# Designing a minibinder for an HPF/RaiA family protein

Arginine makes an awkward partner. Its charged tip wants an acid or a hydrogen bond, while its stem can rest against greasy side chains. This site, on an HPF/RaiA family ribosome-associated protein from Acidobacteriota, mixes many arginines with nonpolar patches and an open strand edge, so a binder has several kinds of chemistry to satisfy.

Target sequence: MDADIRILSTDLTEALQSYIERRLHFSLGRFGGRVGRVRVRITDVNGPRGGPDKSCHISAELLPSGMTLLQQAADANLYTAIGQATEGIGRSFSRALGRNRERKRKRETVRFSRQRQS

Starting minibinder, 91 residues: QLDPDAPYQLLYDEDDDPDTYELVVADPDDPDAYEILGYLTLYDDGSISFIAEKFSPEELDNITFILKGGKLYKIFNGDTWVAPLPKRRRR

The predicted pose of the binder on its target:
């Protein structure tokens, strides 16, 4: 995987960065060059009840279309949130590839409204 | 770019994944037409997936989705948009 990975975290350690990168390689590596820019955001979200307060947000580009996939997961355990988000983004890539422009839309008229004024 | 005045809606597509919703914006010139902006999937572990067709990467870096009380909240740069999840068909 030659993806451009950027991790956004206030307390990013080398161990955490290596873990995230290994998880992303495992979950997205099979898609090869279809994976563009990948951004990971980790936050400590203190909910009103102290529930799942670690979150992991992953955005990844699907090439060549440029569609962007967002995966979110939250858990009380940071490594669990990362595991869920990294696994989930892989599932999202599979679904996006199967859903890509070959699926038929029952309605596709919004672009026509702008272009019909030519 | 997000249009803050767009009439966003969530539609449930029974012919697709049962946990997947379409995020759409209505065509102002045709009430039966809409543009699909993306696909939102809710997983059993509480995680949320969104496949964006019309959102920029910058917009997605600043979006958080929250599912609470049968409603989807989209939080973008401190602004909150909310929509009810469509009811699923039982037959």
């Amino acid at each position: 995987m030659d993806a451009d990975i950027r991790i956004l975290s206030t307390d990013l350690t080398e161990a955490l960065q290596s873990y995230i990168e290994r998880r992303l390689h495992f979950s997205l590596g099979r898609f090869g060059g279809r994976v563009g820019r990948v951004r990971v955001r980790i936050t400590d979200v203190n909910g009103p009840r102290g529930g799942p307060d670690k979150s992991c947000h992953i955005s990844a580009e699907l090439l060549p279309s440029g569609m962007t996939l967002l995966q979110q997961a939250a858990d009380a355990n940071l490594y669990t949130a990362i595991g869920q988000a990294t696994e989930g983004i892989g599932r999202s890539f599979s679904r996006a590839l199967g859903r890509n422009r070959e699926r038929k839309r029952k309605r596709e008229t919004v672009r026509f409204s702008r272009q019909r004024q030519s | 770019q997000l249009d803050p005045d767009a009439p966003y809606q969530l539609l449930y597509d029974e012919d697709d994944d049962p946990d997947t919703y379409e995020l759409v914006v209505a065509d102002p010139d045709d009430p039966d037409a809409y543009e699909i902006l993306g696909y939102l999937t809710l997983y059993d572990d509480g995680s949320i997936s969104f496949i964006a067709e019309k959102f920029s990467p910058e917009e997605l870096d600043n979006i958080t989705f929250i599912l609470k009380g049968g409603k989807l909240y989209k939080i973008f740069n401190g602004d909150t948009w909310v929509a009810p999840l469509p009811k699923r068909r039982r037959r």

All structures and binding outcomes here are predictions from modelled interfaces, not measurements. Each trial mutated the parent, the best binder up to that point, and was compared with it.

## Trial 1: D61->E + F65->L

With D61->E + F65->L, computed binding went down. In the parent, D61 formed a salt bridge with target R39, and F65 lay against target L70 and Q72. The variant could not be placed reliably, and either the longer acid or the missing ring could have been responsible.

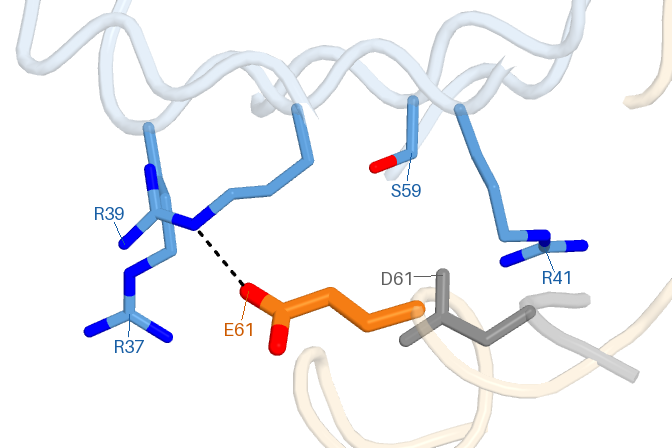
D61->E near target R39 and R41, with the old side chain gray, the new one orange and target residues blue. Dashes in these pictures mark polar contacts in a single prediction; the discussion ignores those that don't recur across predictions.

## Trial 2: F65->M

F65->M made the binder less likely to bind, by the model. Its position on the target became uncertain. Methionine is nonpolar but flexible, and probably covered target L70 and Q72 less well than a flat ring.

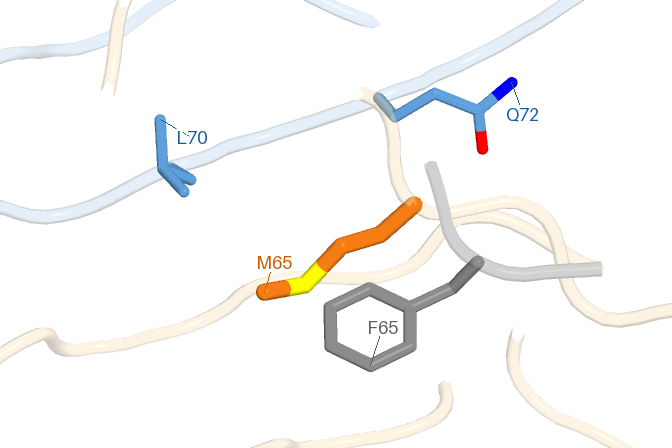
F65->M beside target L70 and Q72.

## Trial 3: A52->R

The design carrying A52->R ranked far worse, with no dependable binding mode. A52 sat on the binder strand that paired with the target's edge, bonding backbone to backbone with target T68 and touching it. A long, charged side chain may not have fitted there.

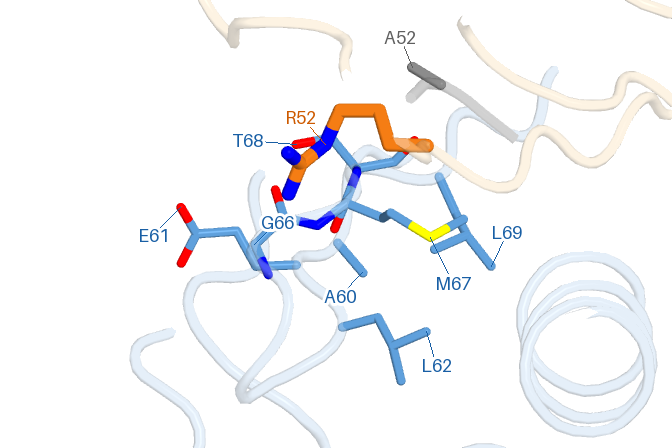
A52->R laid onto the parent's pose, near target M67, T68 and L69.

## Trial 4: I48->V + I51->S

After I48->V + I51->S, the modelled interaction got much weaker and the placement unreliable. I48 had made backbone hydrogen bonds to target Q71 and Q72, while I51 nestled against target M67, L69 and A96. Serine would cover that greasy patch poorly, though this trial could not separate the mutations.

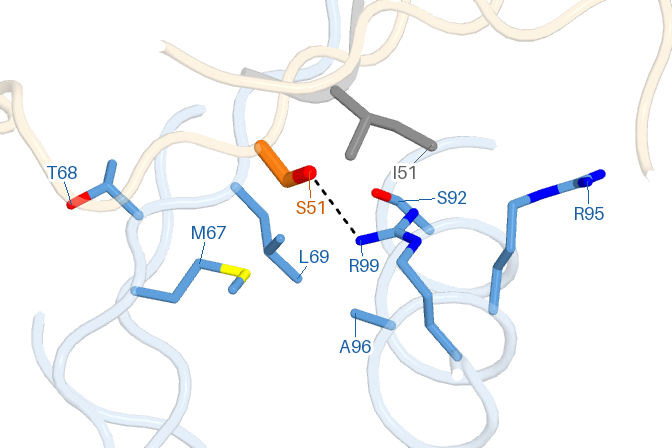
I51->S among target M67, L69 and A96.

## Trial 5: I48->S

I48->S was expected to be a much weaker binder, and gave no trustworthy complex. Serine can make the same backbone bonds to target Q71 and Q72, but it may have supported the binder's strand less well than a branched, nonpolar residue.

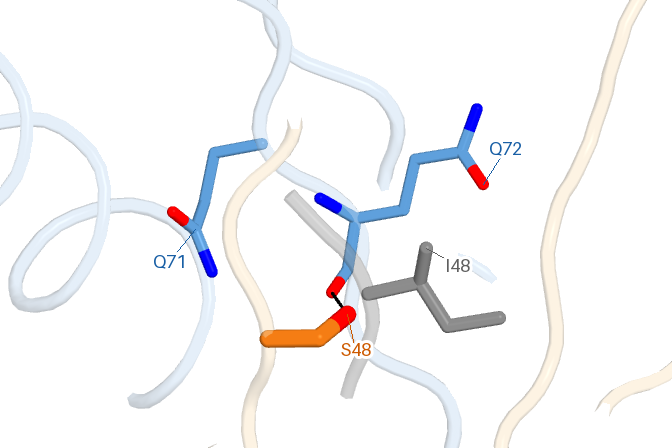
I48->S next to target Q71 and Q72.

## Trial 6: I48->Y + T64->Y

Computed binding fell sharply with I48->Y + T64->Y. I48 had belonged to the strand pairing, whereas T64 only grazed target R41, H57 and Q72. Either new ring might have crowded the interface, but the model offered no clear arrangement to check.

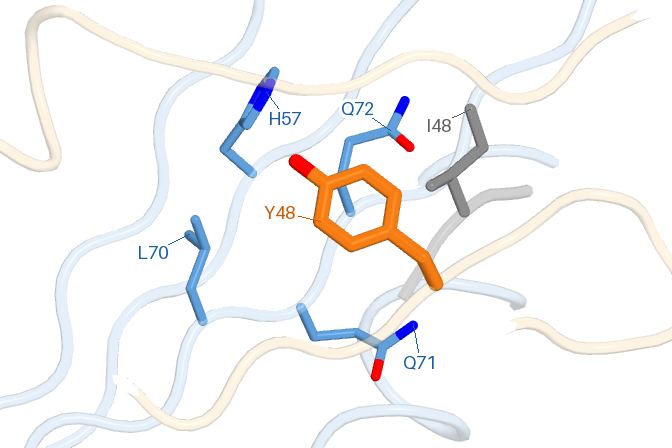
I48->Y with target H57, L70, Q71 and Q72.

## Trial 7: T20->R

T20->R ranked far below the parent and left the docking uncertain. T20, on a binder strand, had just brushed R95 and R99 of the target's helix. Another positive charge there plausibly brought repulsion.

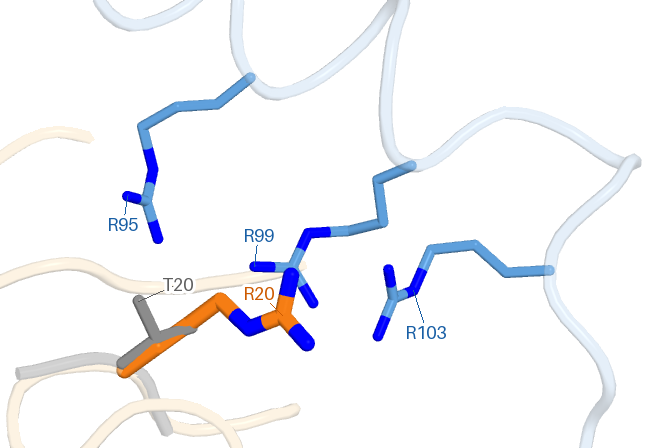
T20->R laid onto the parent's pose, near target R95, R99 and R103.

## Trial 8: N62->A

By the model, N62->A was much less likely to bind, and no convincing complex emerged. N62, in the binder's helix, had made only glancing contact with target R41, which does not explain so large a loss.

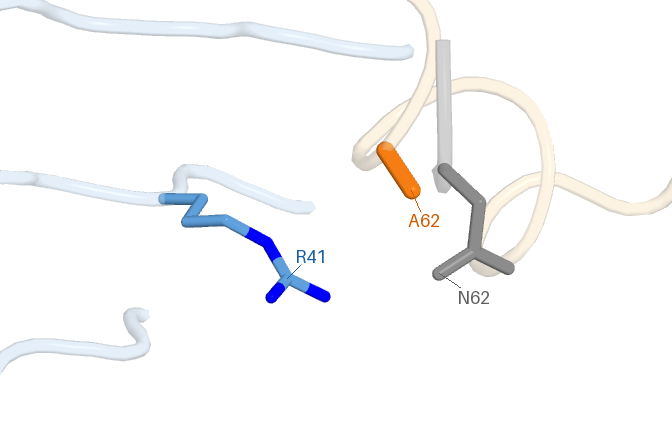
N62->A near target R41.

## Trial 9: Q9->E + P57->H

With Q9->E + P57->H, the modelled interaction got much stronger, and this became the parent. Position 9 had no lasting target contact before or after. In the binder's helix, P57 had hardly reached target E61 and T68, but histidine lay across target R37, R39, S59, A60 and E61 and hydrogen-bonded to S59.

The binder shifted, bringing its L60 onto target L69 and L70 while its D16 lost a salt bridge to target R103. Fuller coverage of the target's sheet was a plausible cause, although neither mutation was tested alone.

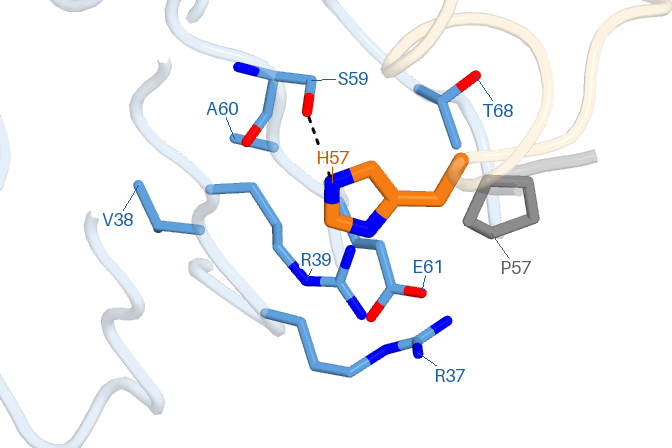
P57->H over target R37, R39, S59 and E61.

## Trial 10: H57->I

Computed binding went up with H57->I, which was carried forward. Isoleucine covered the same target residues without the hydrogen bonds to S59, suggesting that nonpolar contact mattered more here. The binder moved again: its L60 and T64 gained hydrogen bonds to target R41, while its D16 lost the salt bridge to target R99.

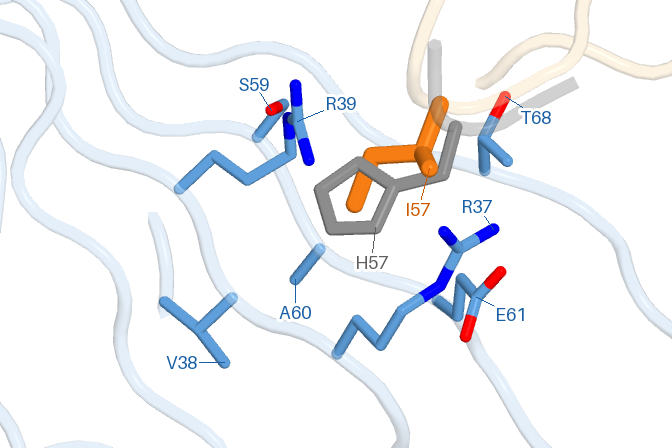
H57->I against target R37, R39, S59 and E61.

## Trial 11: L60->D

L60->D was predicted to be a far weaker binder. From the binder's helix, leucine had rested on target S59, T68 and L70, with a backbone bond to target R41. Aspartate kept only a faint touch on R41, and the binder shifted. A short, charged side chain probably suited this partly greasy patch badly, despite the arginines nearby.

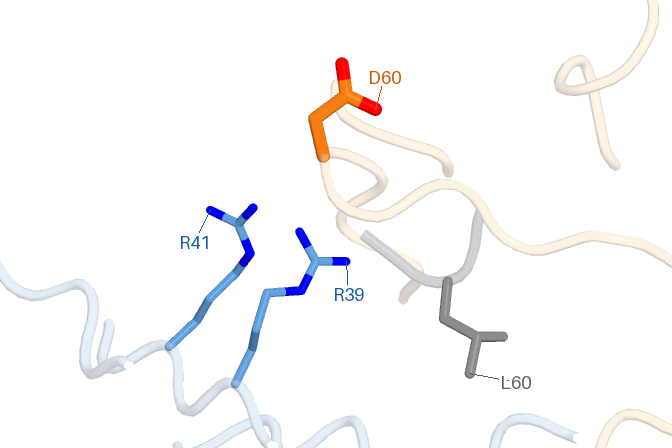
L60->D near target R39 and R41, with the old binder laid onto the new pose.

## Trial 12: R88->I

R88->I left computed binding about the same, and the parent was kept. The pose moved, but neither side chain on this binder strand engaged the target consistently.

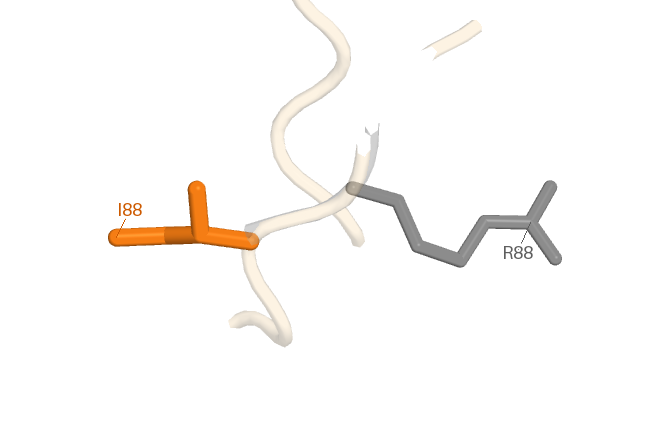
R88->I with the old binder laid onto the new pose and no target residue close enough to draw.

## Trial 13: L60->Q

The L60->Q variant ranked worse. Glutamine still touched target T68 and L70 and added a hydrogen bond to T68, but lost leucine's contacts with target S59 and R41. New salt bridges elsewhere in the shifted complex did not compensate. Being neutral and longer may explain why it cost less than aspartate.

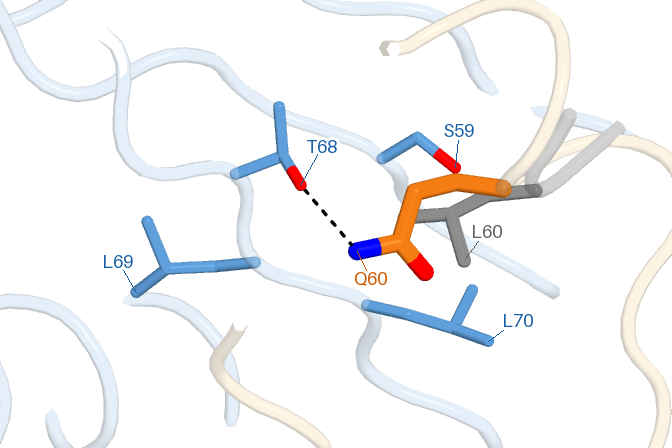
L60->Q beside target S59, T68 and L70.

## Trial 14: I48->V

On its own, I48->V was expected to be a stronger binder, and it became the parent. The backbone bonds to target Q71 and Q72 were unchanged, so the contacts do not explain the gain. Valine keeps the strand-friendly branching that serine lacks, with less bulk than isoleucine. This cast suspicion on I51->S in trial 4, though that trial had a different parent.

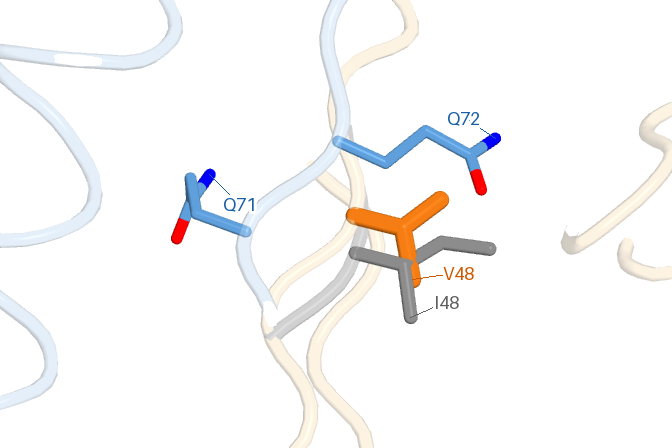
I48->V alongside target Q71 and Q72.

## Trial 15: I63->E

I63->E made the modelled interaction much weaker. I63, in a binder loop, had leaned on target L70 and bonded to target R41 through its backbone. Glutamate scarcely reached L70, and the R41 bond vanished as the binder shifted. As at position 60, a charge seemed a poor match for the target's leucine.

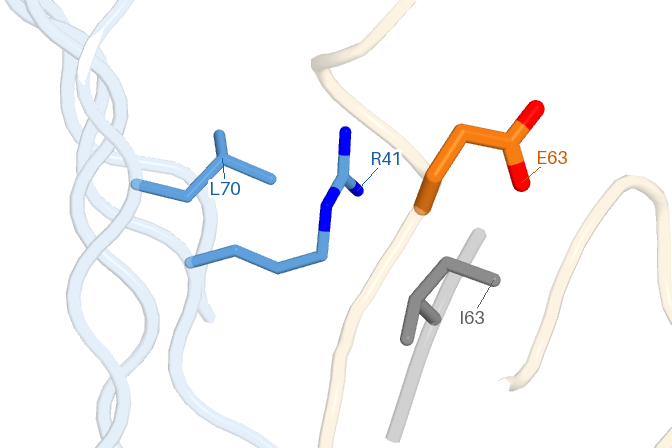
I63->E near target R41 and L70.

## Trial 16: D27->S + F55->H

Computed binding dropped steeply with D27->S + F55->H. Of these binder loop positions, 27 had no steady target contact either way, and 55 kept its backbone bond to target T68. In the altered pose, binder L60 lost its hold on target R41 and S59. The effect may have been indirect, and cannot be assigned to either mutation.

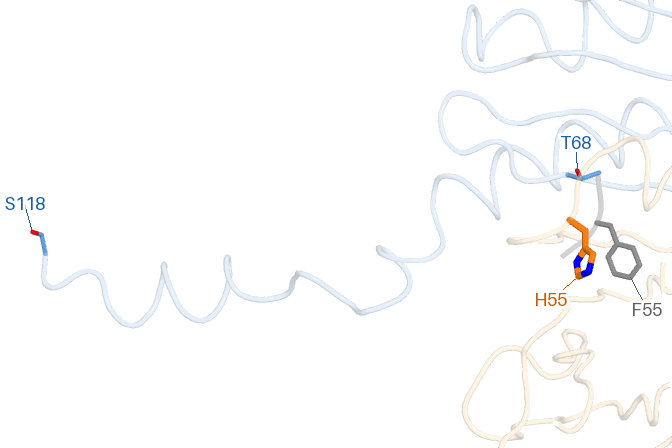
F55->H with target T68 and S118.

## Trial 17: E53->Y + D61->E

E53->Y + D61->E ranked worse than the parent. In a binder loop, tyrosine traded E53's salt bridge with target R103 for packing against R103 and M67. Glutamate at 61 kept the salt bridge to target R39 but lost the contacts with target L8 and R41. Binder L60 and I63 also lost their bonds to R41, so the helix may have been unseated, by either mutation or both.

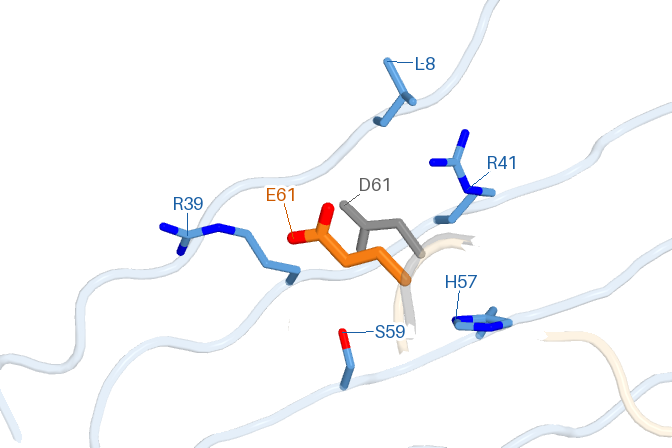
D61->E among target L8, R39 and R41.

## The final design

The best design came from trial 14 and carried Q9->E + I48->V + P57->I. It ranked far better than the start, with a confidently predicted interface.

Final sequence: QLDPDAPYELLYDEDDDPDTYELVVADPDDPDAYEILGYLTLYDDGSVSFIAEKFSIEELDNITFILKGGKLYKIFNGDTWVAPLPKRRRR

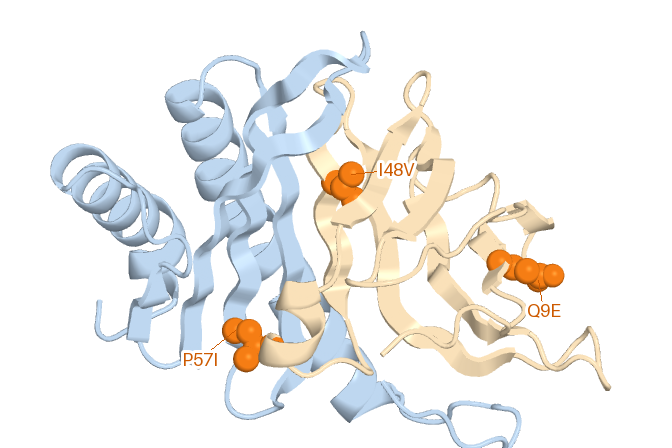
The final complex, with the target pale blue, the binder pale orange and side chains that differ from the start as orange spheres.

## What this target wants

The predictions favor a binder strand that pairs with the target's edge from T68 to Q72, through binder positions 48, 50 and 52. That strand did best with valine at 48, a small alanine at 52 and the nonpolar I51 facing the target's helix.

Over the target's sheet, they favor nonpolar side chains: isoleucine at 57 across target R37, R39 and S59, with L60, I63 and the ring of F65 around target L70. Backbone bonds from binder positions 60, 61 and 63 held target R41.

Acids sat where they met arginine tips, with binder E53, E58 and D61 pairing with target R103, R37 and R39, respectively. By the model, the changes to avoid are charged or polar residues on the L70 patch, serine at 48, arginine at 20 or 52, and alanine at 62, whose cost remained unexplained.